User: The target is a SpaA-like prealbumin fold domain-containing protein from Clostridium.

Target sequence: MSDTTSKENNENITDIMSEQNEEAKVLNSGEIIVISILECGENEYLQGVKINLYKINGLSPVLIESKVTNEEGKVIFSRVEEGCYRIIEIIDKKYFEKPKYISWNEIIIDNNNKKQKVVVVNKIKNNISPNKHKHCI

Starting antibody Fv, numbered sequentially along each chain: VH: QVQLVQSGAEVKKPGSSVKVSCKASGGPKPNKLSTDSWVRQAPGQGLEWMGGIIYIYGKINYAQKFQGRVTITADESTSTAYMELSSLRSEDTAVYYCARNDLPQVTYVWGQGTTVTVSS VL: DIQMTQSPSSVSTSVGDRVTITCRASQDADLFIAWYQQKPGKAPKLLIYDAKDLESGVPSRFSGSGSGTDFTLTISTLQPEDFATYYCQQSLSDPETFGGGTKVDIK

Structure prediction before any mutation:
């Protein structure tokens, strides 16, 4: 943003500082919502799954935050800075298939993409007869 | 956090049976997304897996060494798992542990152990 | 059944040393290896799961590596509270077998 507007209103310094604070707040208001579900005959929210948010900064992604899904299978990452991010779900690989991310698990936060949603689909491995043992909760 | 509390120590004669309980308490949820395992440790020895219940599959597996002598059961209403070992021998003297893995994460939690002494 | 061969069976060492403990699986165990610490009279305590993932609250001086059949637990700078017996365990297939243990003692 150019400096020309700030020079036009010298007597409104307090208003200018308030506008800068609001703009910084808006710029730092990125949001990533992750919903984890258990794929069975009736899709169900998957509570208790760890979701890691990594910021992609060149060679080595940096862990920003780790949260566990609630009763709605949901995690919300708030006040996310602009940048590129990767969502990784941590789940017991012995009993669950590899997570499937709908559409993709790498996310851009910028002025045109402030609010992002990732759906993670989980499937219990088929190790038992299908006859009466429910794989879903 | 979830806690596993086992029944108290027992002294048994050869040829008898022992039944150890393991009650789960605390933690955010009881559910069928878990496993319970039984592991023993003889004095001065390593850890030996005996068997377990995989609640998500409704399946009970036993180590072949104990097949026919061990029975693992559970009571969902009381959140309690049981392991019964029959035809006891002196070699069965050990500390018996229960362990729980609460899915969907890997979250192994162990009970305090139950000492079973088999002596004539 | 998958057999776990753990080595060494004991190590005599000093505070500040690097300790390396290995486990070999008789068959491919993928990444399904856990490492436990056990002190006398206590239940085992999980340190590492899925071969390399650190359990919550476990100090970062503990690390795990490996996949398939060869696995390693490393204590980078041994502390006084680390003298204990360590076990690996495979959980890929039942029975979920343990290694024979490694006793880490003060020199």
């Amino acid at each position: 943003m150019s400096d020309t507007t700030s020079k036009e209103n010298n007597e409104n310094i307090t208003d200018i500082m308030s506008e800068q604070n609001e703009e910084a707040k808006v710029l730092n208001s990125g949001e990533i919502i992750v919903i984890s579900i258990l794929e069975c005959g009736e899709n169900e929210y998957l509570q208790g799954v760890k979701i890691n948010l990594y910021k992609i900064n060149g060679l080595s992604p940096v862990l920003i935050e780790s949260k566990v899904t609630n009763e709605e299978g949901k995690v919300i990452f708030s006040r996310v800075e602009e940048g590129c991010y990767r969502i990784i779900e941590i789940i017991d690989k012995k009993y669950f298939e590899k997570p499937k991310y709908i559409s993709w698990n790498e996310i851009i936060i910028d002025n045109n993409n402030k609010k992002q949603k990732v759906v993670v689909v989980n499937k219990i491995k088929n190790n038992i007869s299908p006859n009466k043992h429910k794989h879903c909760i | 956090q979830v806690q596993l509390v086992q029944s108290g120590a027992e002294v048994k004669k050869p040829g008898s049976s022992v039944k150890v309980s393991c009650k789960a308490s605390g933690g955010p949820k009881p559910n069928k997304l878990s496993t319970d395992s039984w592991v023993r440790q003889a004095p001065g020895q390593g850890l030996e897996w005996m068997g377990g219940i995989i609640y998500i599959y409704g399946k009970i597996n036993y180590a072949q060494k104990f097949q026919g002598r061990v029975t693992i059961t559970a009571d969902e209403s009381t959140s309690t798992a049981y392991m019964e070992l029959s035809s006891l021998r002196s070699e069965d003297t050990a500390v018996y542990y229960c362990a729980r893995n609460d899915l969907p994460q890997v979250t192994y939690v162990w009970g305090q152990g139950t000492t079973v002494t088999v002596s004539s | 059944d998958i057999q776990m061969t753990q080595s060494p069976s004991s190590v005599s060492t000093s505070v500040g040393d690097r300790v390396t403990i290995t486990c070999r699986a008789s068959q491919d165990a993928d990444l399904f290896i856990a490492w436990y610490q056990q002190k006398p009279g206590k239940a085992p305590k999980l340190l590492i799961y899925d071969a390399k993932d650190l359990e919550s609250g476990v100090p970062s001086r503990f690390s795990g590596s490996g996949s398939g059949t060869d696995f390693t637990l490393t204590i980078s700078t041994l502390q006084p509270e680390d003298f204990a017996t360590y076990y690996c365990q495979q959980s890929l297939s039942d029975p979920e077998t343990f290694g024979g243990g490694t006793k880490v003692d003060i020199k």

Expert: Every structure and binding outcome here is a model's prediction, not a measurement.

User: The first candidate is heavy V106Y + light E96D. Heavy Val106 rests against target Asp92, and light Glu96 forms a salt bridge with target Lys94. How does it compare with the starting template?

Expert: It is predicted to bind worse, and the template stays. No reliable pose emerges. Tyrosine may be too bulky, or aspartate too short.

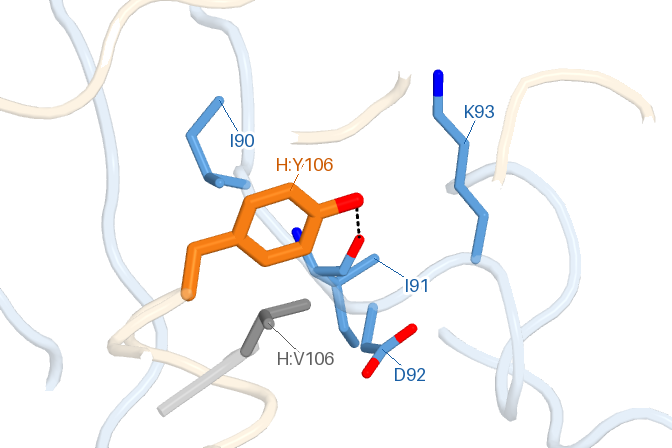
Heavy V106Y near target Ile90 to Lys93, with the old side chain gray, the new one orange and target residues blue. Throughout, dashed lines are the polar contacts of just the one model drawn; the discussion ignores those that don't recur across predictions.

User: In heavy P104L + light S91R, the proline lies against target Leu46, Gly48, Val49, Ile91 and Phe96, with a backbone hydrogen bond to Asp92. The serine's backbone bonds to target Lys94. Does this hurt or help?

Expert: It helps greatly in the prediction and becomes the template. Heavy Leu104 covers the same hydrophobic patch but bonds backbone to backbone with target Lys50, perhaps using the amide hydrogen that proline lacks. Heavy Leu103 takes over the Asp92 backbone bond, and heavy Val106 gains target Ile90 and Ile91. Light Arg91 keeps the Lys94 bond and adds a salt bridge to target Asp92. Either replacement could be responsible.

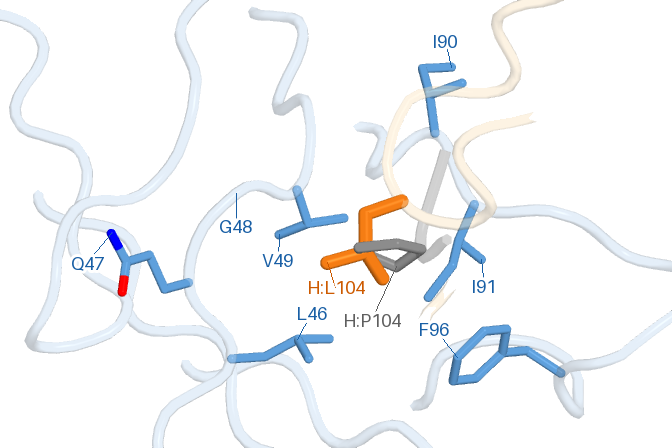
Heavy P104L among target Leu46, Val49, Ile91 and Phe96.

User: With heavy T35V + light D94N, the threonine contacts target Tyr95 and the aspartate only grazes target Lys94. Is binding more or less avid?

Expert: Apparently neither; predicted binding is about the same, so the template stays. Valine, similar in shape to threonine, still meets Tyr95, while the asparagine has no lasting contact. Light Leu92 gains a backbone bond to target Lys94, possibly offsetting the loss of light Arg91's salt bridge.

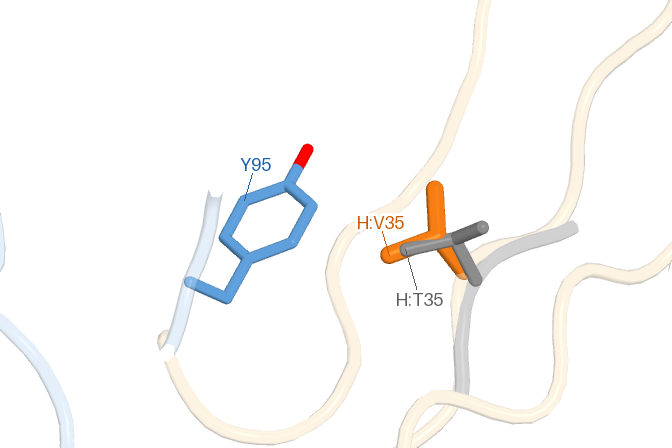
Heavy T35V beside target Tyr95.

User: Light L92Y + D94E + E96Y replaces a leucine and an aspartate that brush target Lys94, and the glutamate paired with it. Does it outperform the template?

Expert: No, it is predicted to underperform badly, with no dependable pose. Trading a charge partner of Lys94 for a bulky ring is one plausible cause.

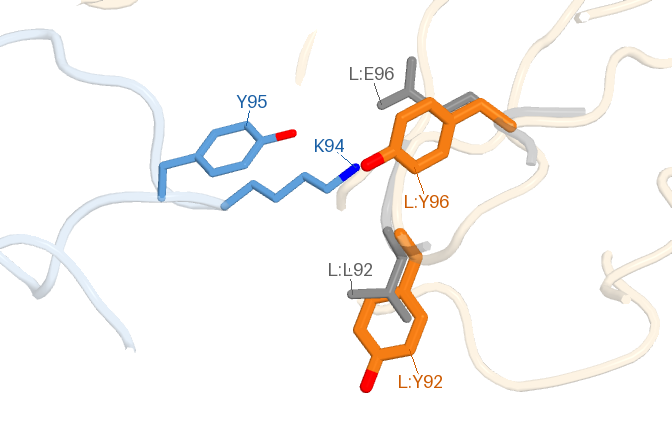
Light E96Y and L92Y near target Lys94 and Tyr95, laid onto the earlier design's pose.

User: In heavy L33W + Y57F + L103M, Leu33 touches target Ile137. Tyr57 contacts target Tyr95 and bonds to the Lys125 backbone. Leu103 lies against target Asp92, Tyr95 and Phe96. Beneficial, detrimental or neutral?

Expert: Beneficial, by prediction, and this becomes the template. Heavy Trp33 reaches target Leu38, Leu46, Phe96 and Ile124, while heavy Phe57 settles against target Ile124, Ile128, Ser129 and Pro130. Heavy Met103 keeps leucine's contacts, and heavy Ile56 loses target Ile124. Broader hydrophobic burial probably explains the gain, though no replacement is isolated.

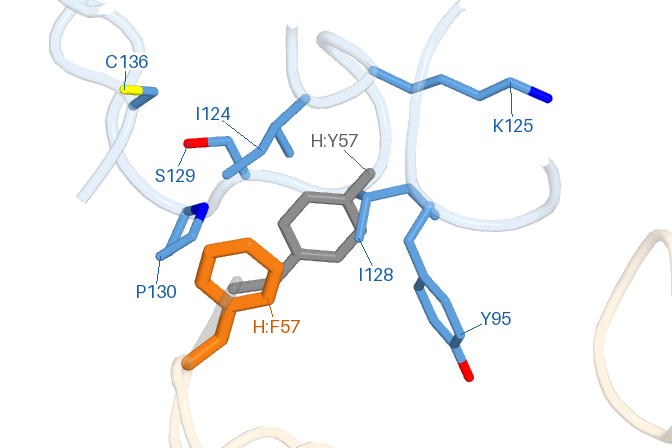
Heavy Y57F with target Tyr95, Ile124, Lys125, Ile128 and Pro130.

User: Next is heavy M103F + Q105D + light E96D. The methionine contacts target Asp92, Tyr95 and Phe96. The glutamine bonds to target Gly48's backbone and leans on Lys50, and the glutamate pairs with target Lys94. How does it compare?

Expert: Predicted binding is far worse. Heavy Phe103 keeps those contacts, but heavy Asp105 trades the Gly48 bond for a backbone bond to Lys50, and light Asp96 hardly reaches Lys94. Heavy Ile54, Leu104 and Val106 also lose some packing. The shorter side chains may lack reach, or the ring may displace its neighbours.

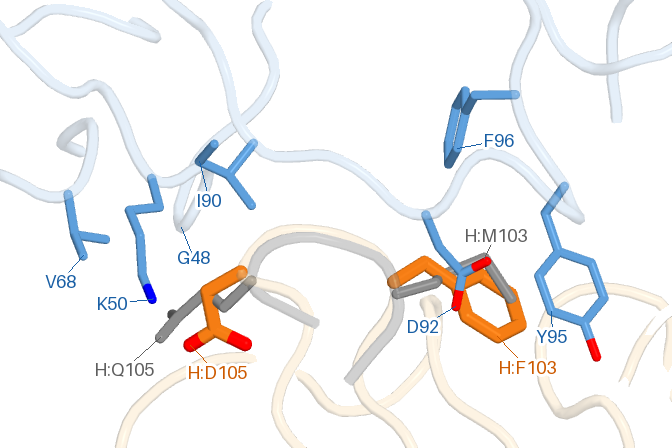
Heavy M103F and Q105D with target Gly48, Lys50, Asp92, Tyr95 and Phe96.

User: In heavy K29I + N101E, the lysine has no steady contact and the asparagine hydrogen-bonds to target Asp92. Does this hurt or help?

Expert: It hurts predicted binding severely. Heavy Ile29 stays uninvolved, while heavy Glu101 puts a negative charge beside Asp92, so repulsion is the likely cause. Light Lys52 also comes close to the like-charged target Lys93, and heavy Ile54 and Gln105 lose their contacts.

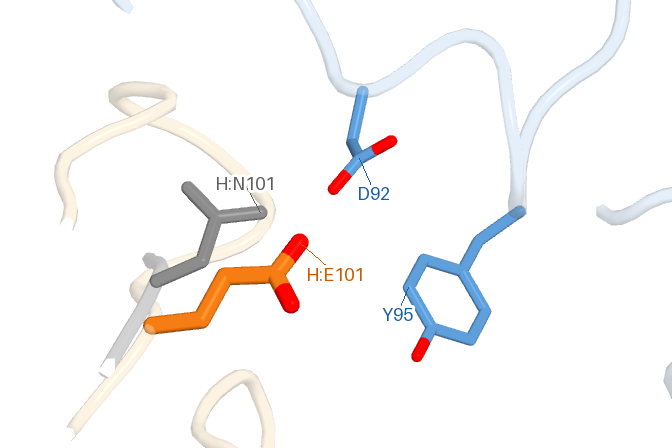
Heavy N101E with target Asp92 and Tyr95.

User: Heavy T35A + Q105N + light L92Y alters the threonine on target Tyr95, the glutamine on target Gly48 and Lys50, and the leucine skimming target Lys94. More or less avid?

Expert: Much less avid, the model suggests. Heavy Ala35 scarcely meets Tyr95, heavy Asn105 keeps Lys50 but loses Gly48, and light Tyr92 finds no stable partner. Shortening both heavy side chains probably loosens the fit.

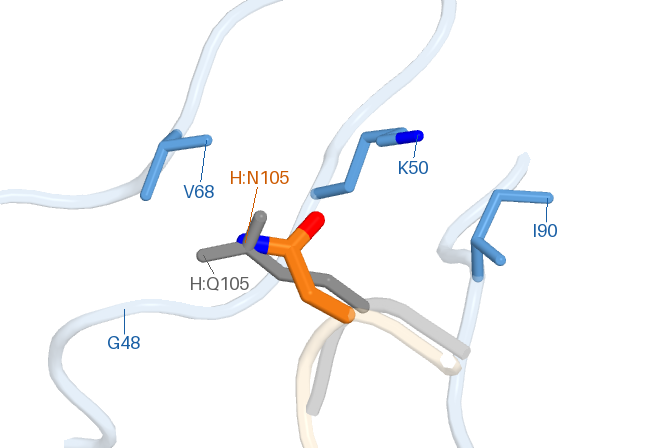
Heavy Q105N near target Gly48 and Lys50.

User: For heavy I60A + N101E + V106Y, the isoleucine has no regular contact, the asparagine bonds to target Asp92, and the valine sits on target Ile90, Ile91 and Asp92. Does it outperform the template?

Expert: No, it falls far short in the prediction, and its pose is uncertain. Repulsion from Asp92 and crowding by tyrosine could both contribute.

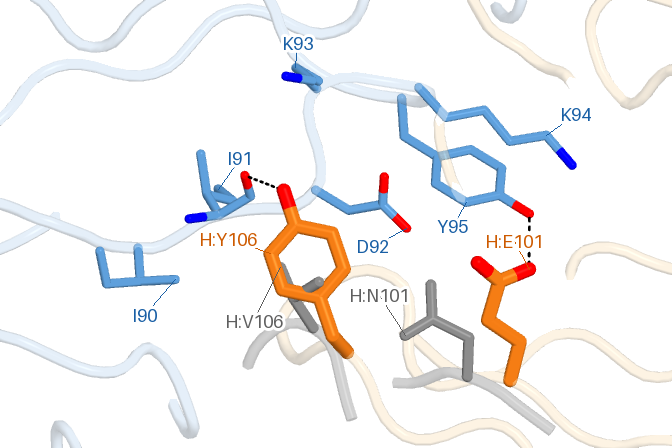
Heavy V106Y and N101E beside target Ile90 to Tyr95.

User: Heavy V106L + light Y49N + L92F changes that valine, a framework tyrosine grazing target Ile90, and the leucine grazing target Lys94. Which label fits?

Expert: Strongly detrimental, as modelled. Heavy Leu106 keeps valine's partners, light Asn49 loses Ile90, and light Phe92 still only grazes Lys94. Heavy Leu104 loses its backbone bond to target Lys50, and heavy Ile54 and Gln105 lose packing. The larger leucine may shift the loop, though the light replacements could matter too.

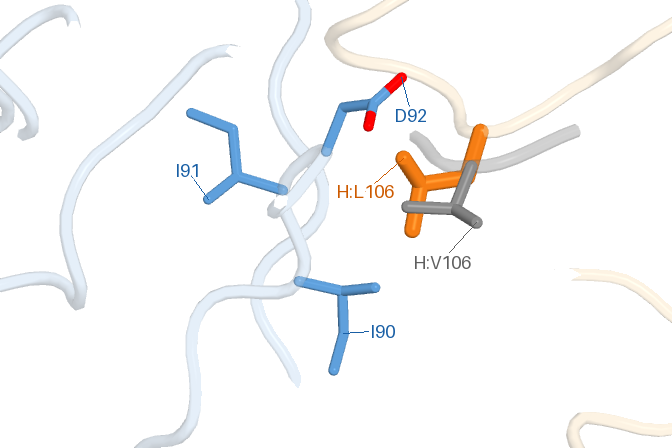
Heavy V106L against target Ile90, Ile91 and Asp92.

User: Heavy T35V + V106Y replaces the threonine on target Tyr95 and the valine on target Ile90 to Asp92. How does it compare?

Expert: It is expected to bind far worse. Both positions keep their partners, and the tyrosine even adds a hydrogen bond to target Lys93's backbone, so the contacts do not explain the drop. T35V appeared tolerated earlier, which points toward the tyrosine.

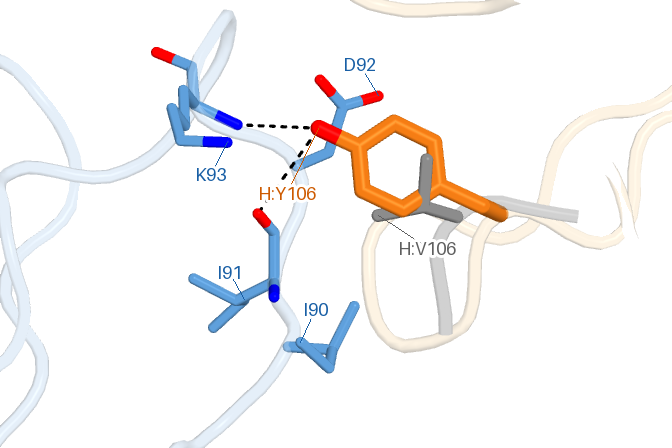
Heavy V106Y with target Ile90 to Lys93.

User: In heavy K59R + L104S + light F32W, the lysine has no lasting contact, the leucine covers the patch around target Val49, and the phenylalanine rests on target Lys93. Does this hurt or help?

Expert: It hurts greatly in the model, which finds no trustworthy pose. Small, polar serine would probably leave the hydrophobic patch uncovered, although the other replacements cannot be excluded.

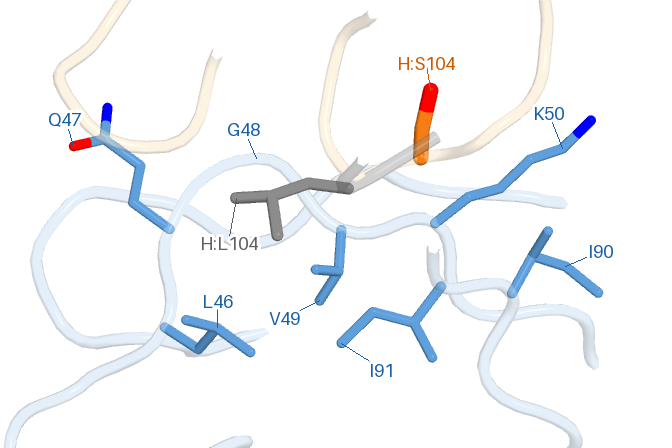
Heavy L104S near target Leu46, Val49 and Ile91.

User: Heavy K59A + M103L + L104I changes the same lysine and leucine, plus the methionine on target Asp92, Tyr95 and Phe96. More or less avid?

Expert: Far less avid, by prediction, and again the pose is unclear. Earlier templates accommodate heavy Leu103, so heavy Ile104 is a suspect: branching next to the backbone may spoil the fit. Losing the lysine could also matter.

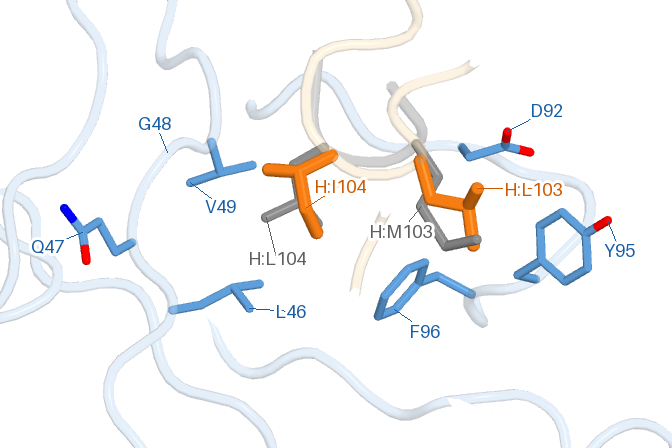
Heavy L104I and M103L with target Leu46, Val49, Asp92, Tyr95 and Phe96.

User: Heavy Q105N + V106Y replaces the glutamine on target Gly48 and Lys50 and the valine on target Ile90 to Asp92. Does it outperform the template?

Expert: No, predicted binding is much poorer. The asparagine keeps only Lys50 and the tyrosine only Asp92, suggesting that this stretch of loop sits less snugly.

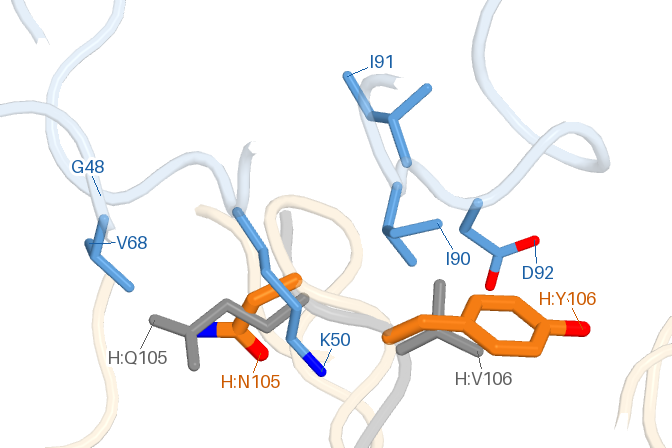
Heavy Q105N and V106Y with target Gly48, Lys50 and Ile90 to Asp92.

User: Heavy T35K + I54Q changes two residues that lie against target Tyr95. Beneficial, detrimental or neutral?

Expert: Highly detrimental, as computed. Heavy Gln54 keeps the contact and adds a hydrogen bond, but heavy Lys35 loses the ring. Light Leu92 gains a backbone bond to target Lys94, while light Asp50 loses its salt bridge to target Lys93 and heavy Gln105 leaves target Lys50. Long polar side chains probably suit the ring's surroundings poorly.

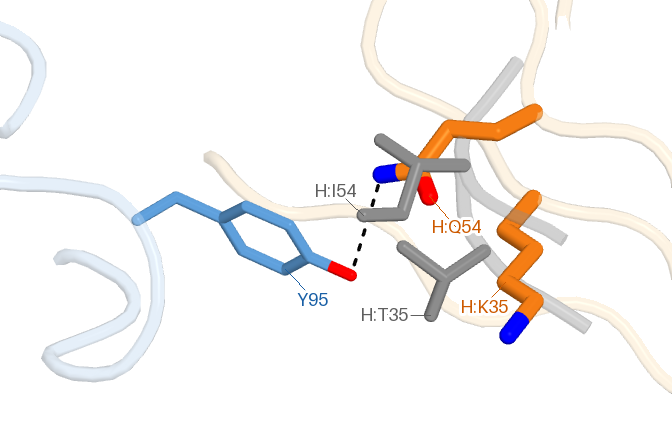
Heavy I54Q and T35K around target Tyr95.

User: In heavy Q105N + light D94N, the glutamine contacts target Gly48 and Lys50, and in this template the aspartate forms a salt bridge with target Lys94. How does it compare?

Expert: It is predicted to bind worse. Heavy Asn105 keeps only Lys50, and uncharged light Asn94 has no steady partner. Both lost polar interactions may count.

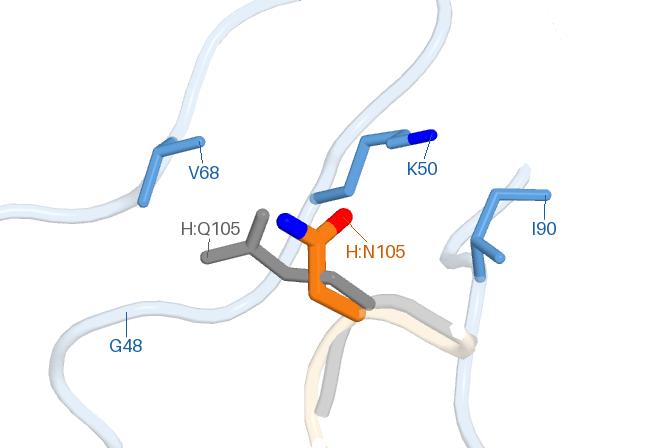
Heavy Q105N with target Gly48, Lys50, Val68 and Ile90.

User: Heavy Q105N + light E96D shortens that glutamine and the glutamate paired with target Lys94. Does this hurt or help?

Expert: It hurts predicted binding. Light Asp96 retains the salt bridge, and heavy Asn105 hydrogen-bonds to target Lys50 instead of Gly48. Every shorter replacement at heavy 105 misses Gly48, suggesting that reach matters, although none comes alone.

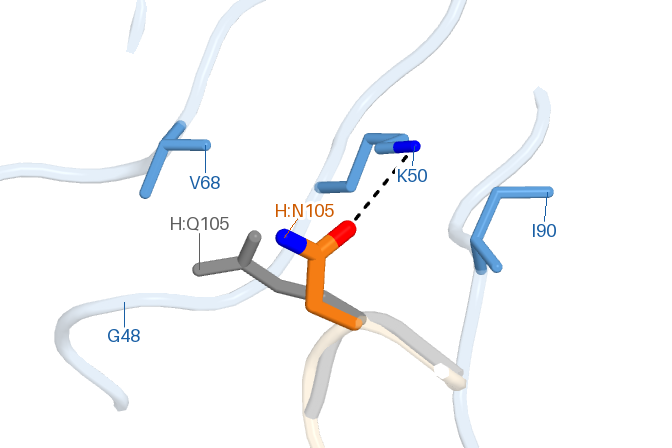
Heavy Q105N beside target Gly48 and Lys50.

User: Which design is best overall, and what does this target want?

Expert: The best carries heavy L33W + Y57F + L103M + P104L + light S91R. It has a confidently modelled interface and is predicted to bind far better than the start.

Final sequence: VH: QVQLVQSGAEVKKPGSSVKVSCKASGGPKPNKWSTDSWVRQAPGQGLEWMGGIIYIFGKINYAQKFQGRVTITADESTSTAYMELSSLRSEDTAVYYCARNDMLQVTYVWGQGTTVTVSS VL: DIQMTQSPSSVSTSVGDRVTITCRASQDADLFIAWYQQKPGKAPKLLIYDAKDLESGVPSRFSGSGSGTDFTLTISTLQPEDFATYYCQQRLSDPETFGGGTKVDIK

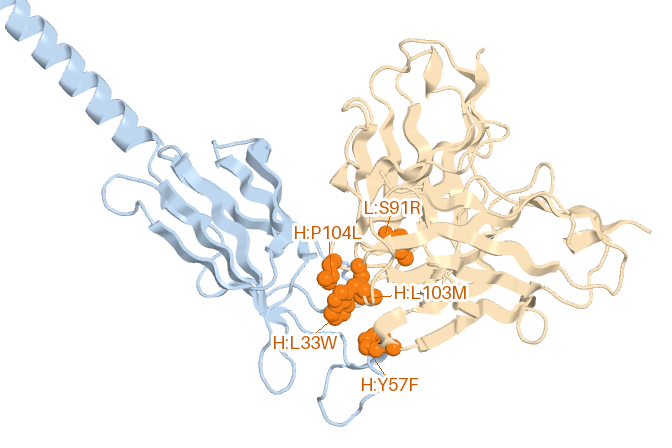
The whole final complex, with the target pale blue, the binder pale orange and side chains that differ from the start as orange spheres.

The predictions favor a closely fitted heavy CDR-H3: neutral Asn101 bonding to target Asp92, Met103 against target Tyr95 and Phe96, Leu104 on the hydrophobic patch around target Val49, Gln105 reaching target Gly48, and compact Val106 on target Ile90 and Ile91. Backbone bonds to target Lys50 and Asp92 hold this loop in place.

Around it, they favor aromatic heavy Trp33 and Phe57 on the hydrophobic surface near target Ile124, and heavy Thr35 and Ile54 against target Tyr95. The light chain supplies complementary charges: Arg91 for target Asp92, Asp50 for target Lys93, and Asp94 and Glu96 for target Lys94.

They disfavor an acid at heavy 101, serine or isoleucine at heavy 104, shorter side chains at heavy 105, larger ones at heavy 106, long polar ones around target Tyr95, and aromatics at light 92. Because all replacements come in combinations, these preferences for single positions remain inferences.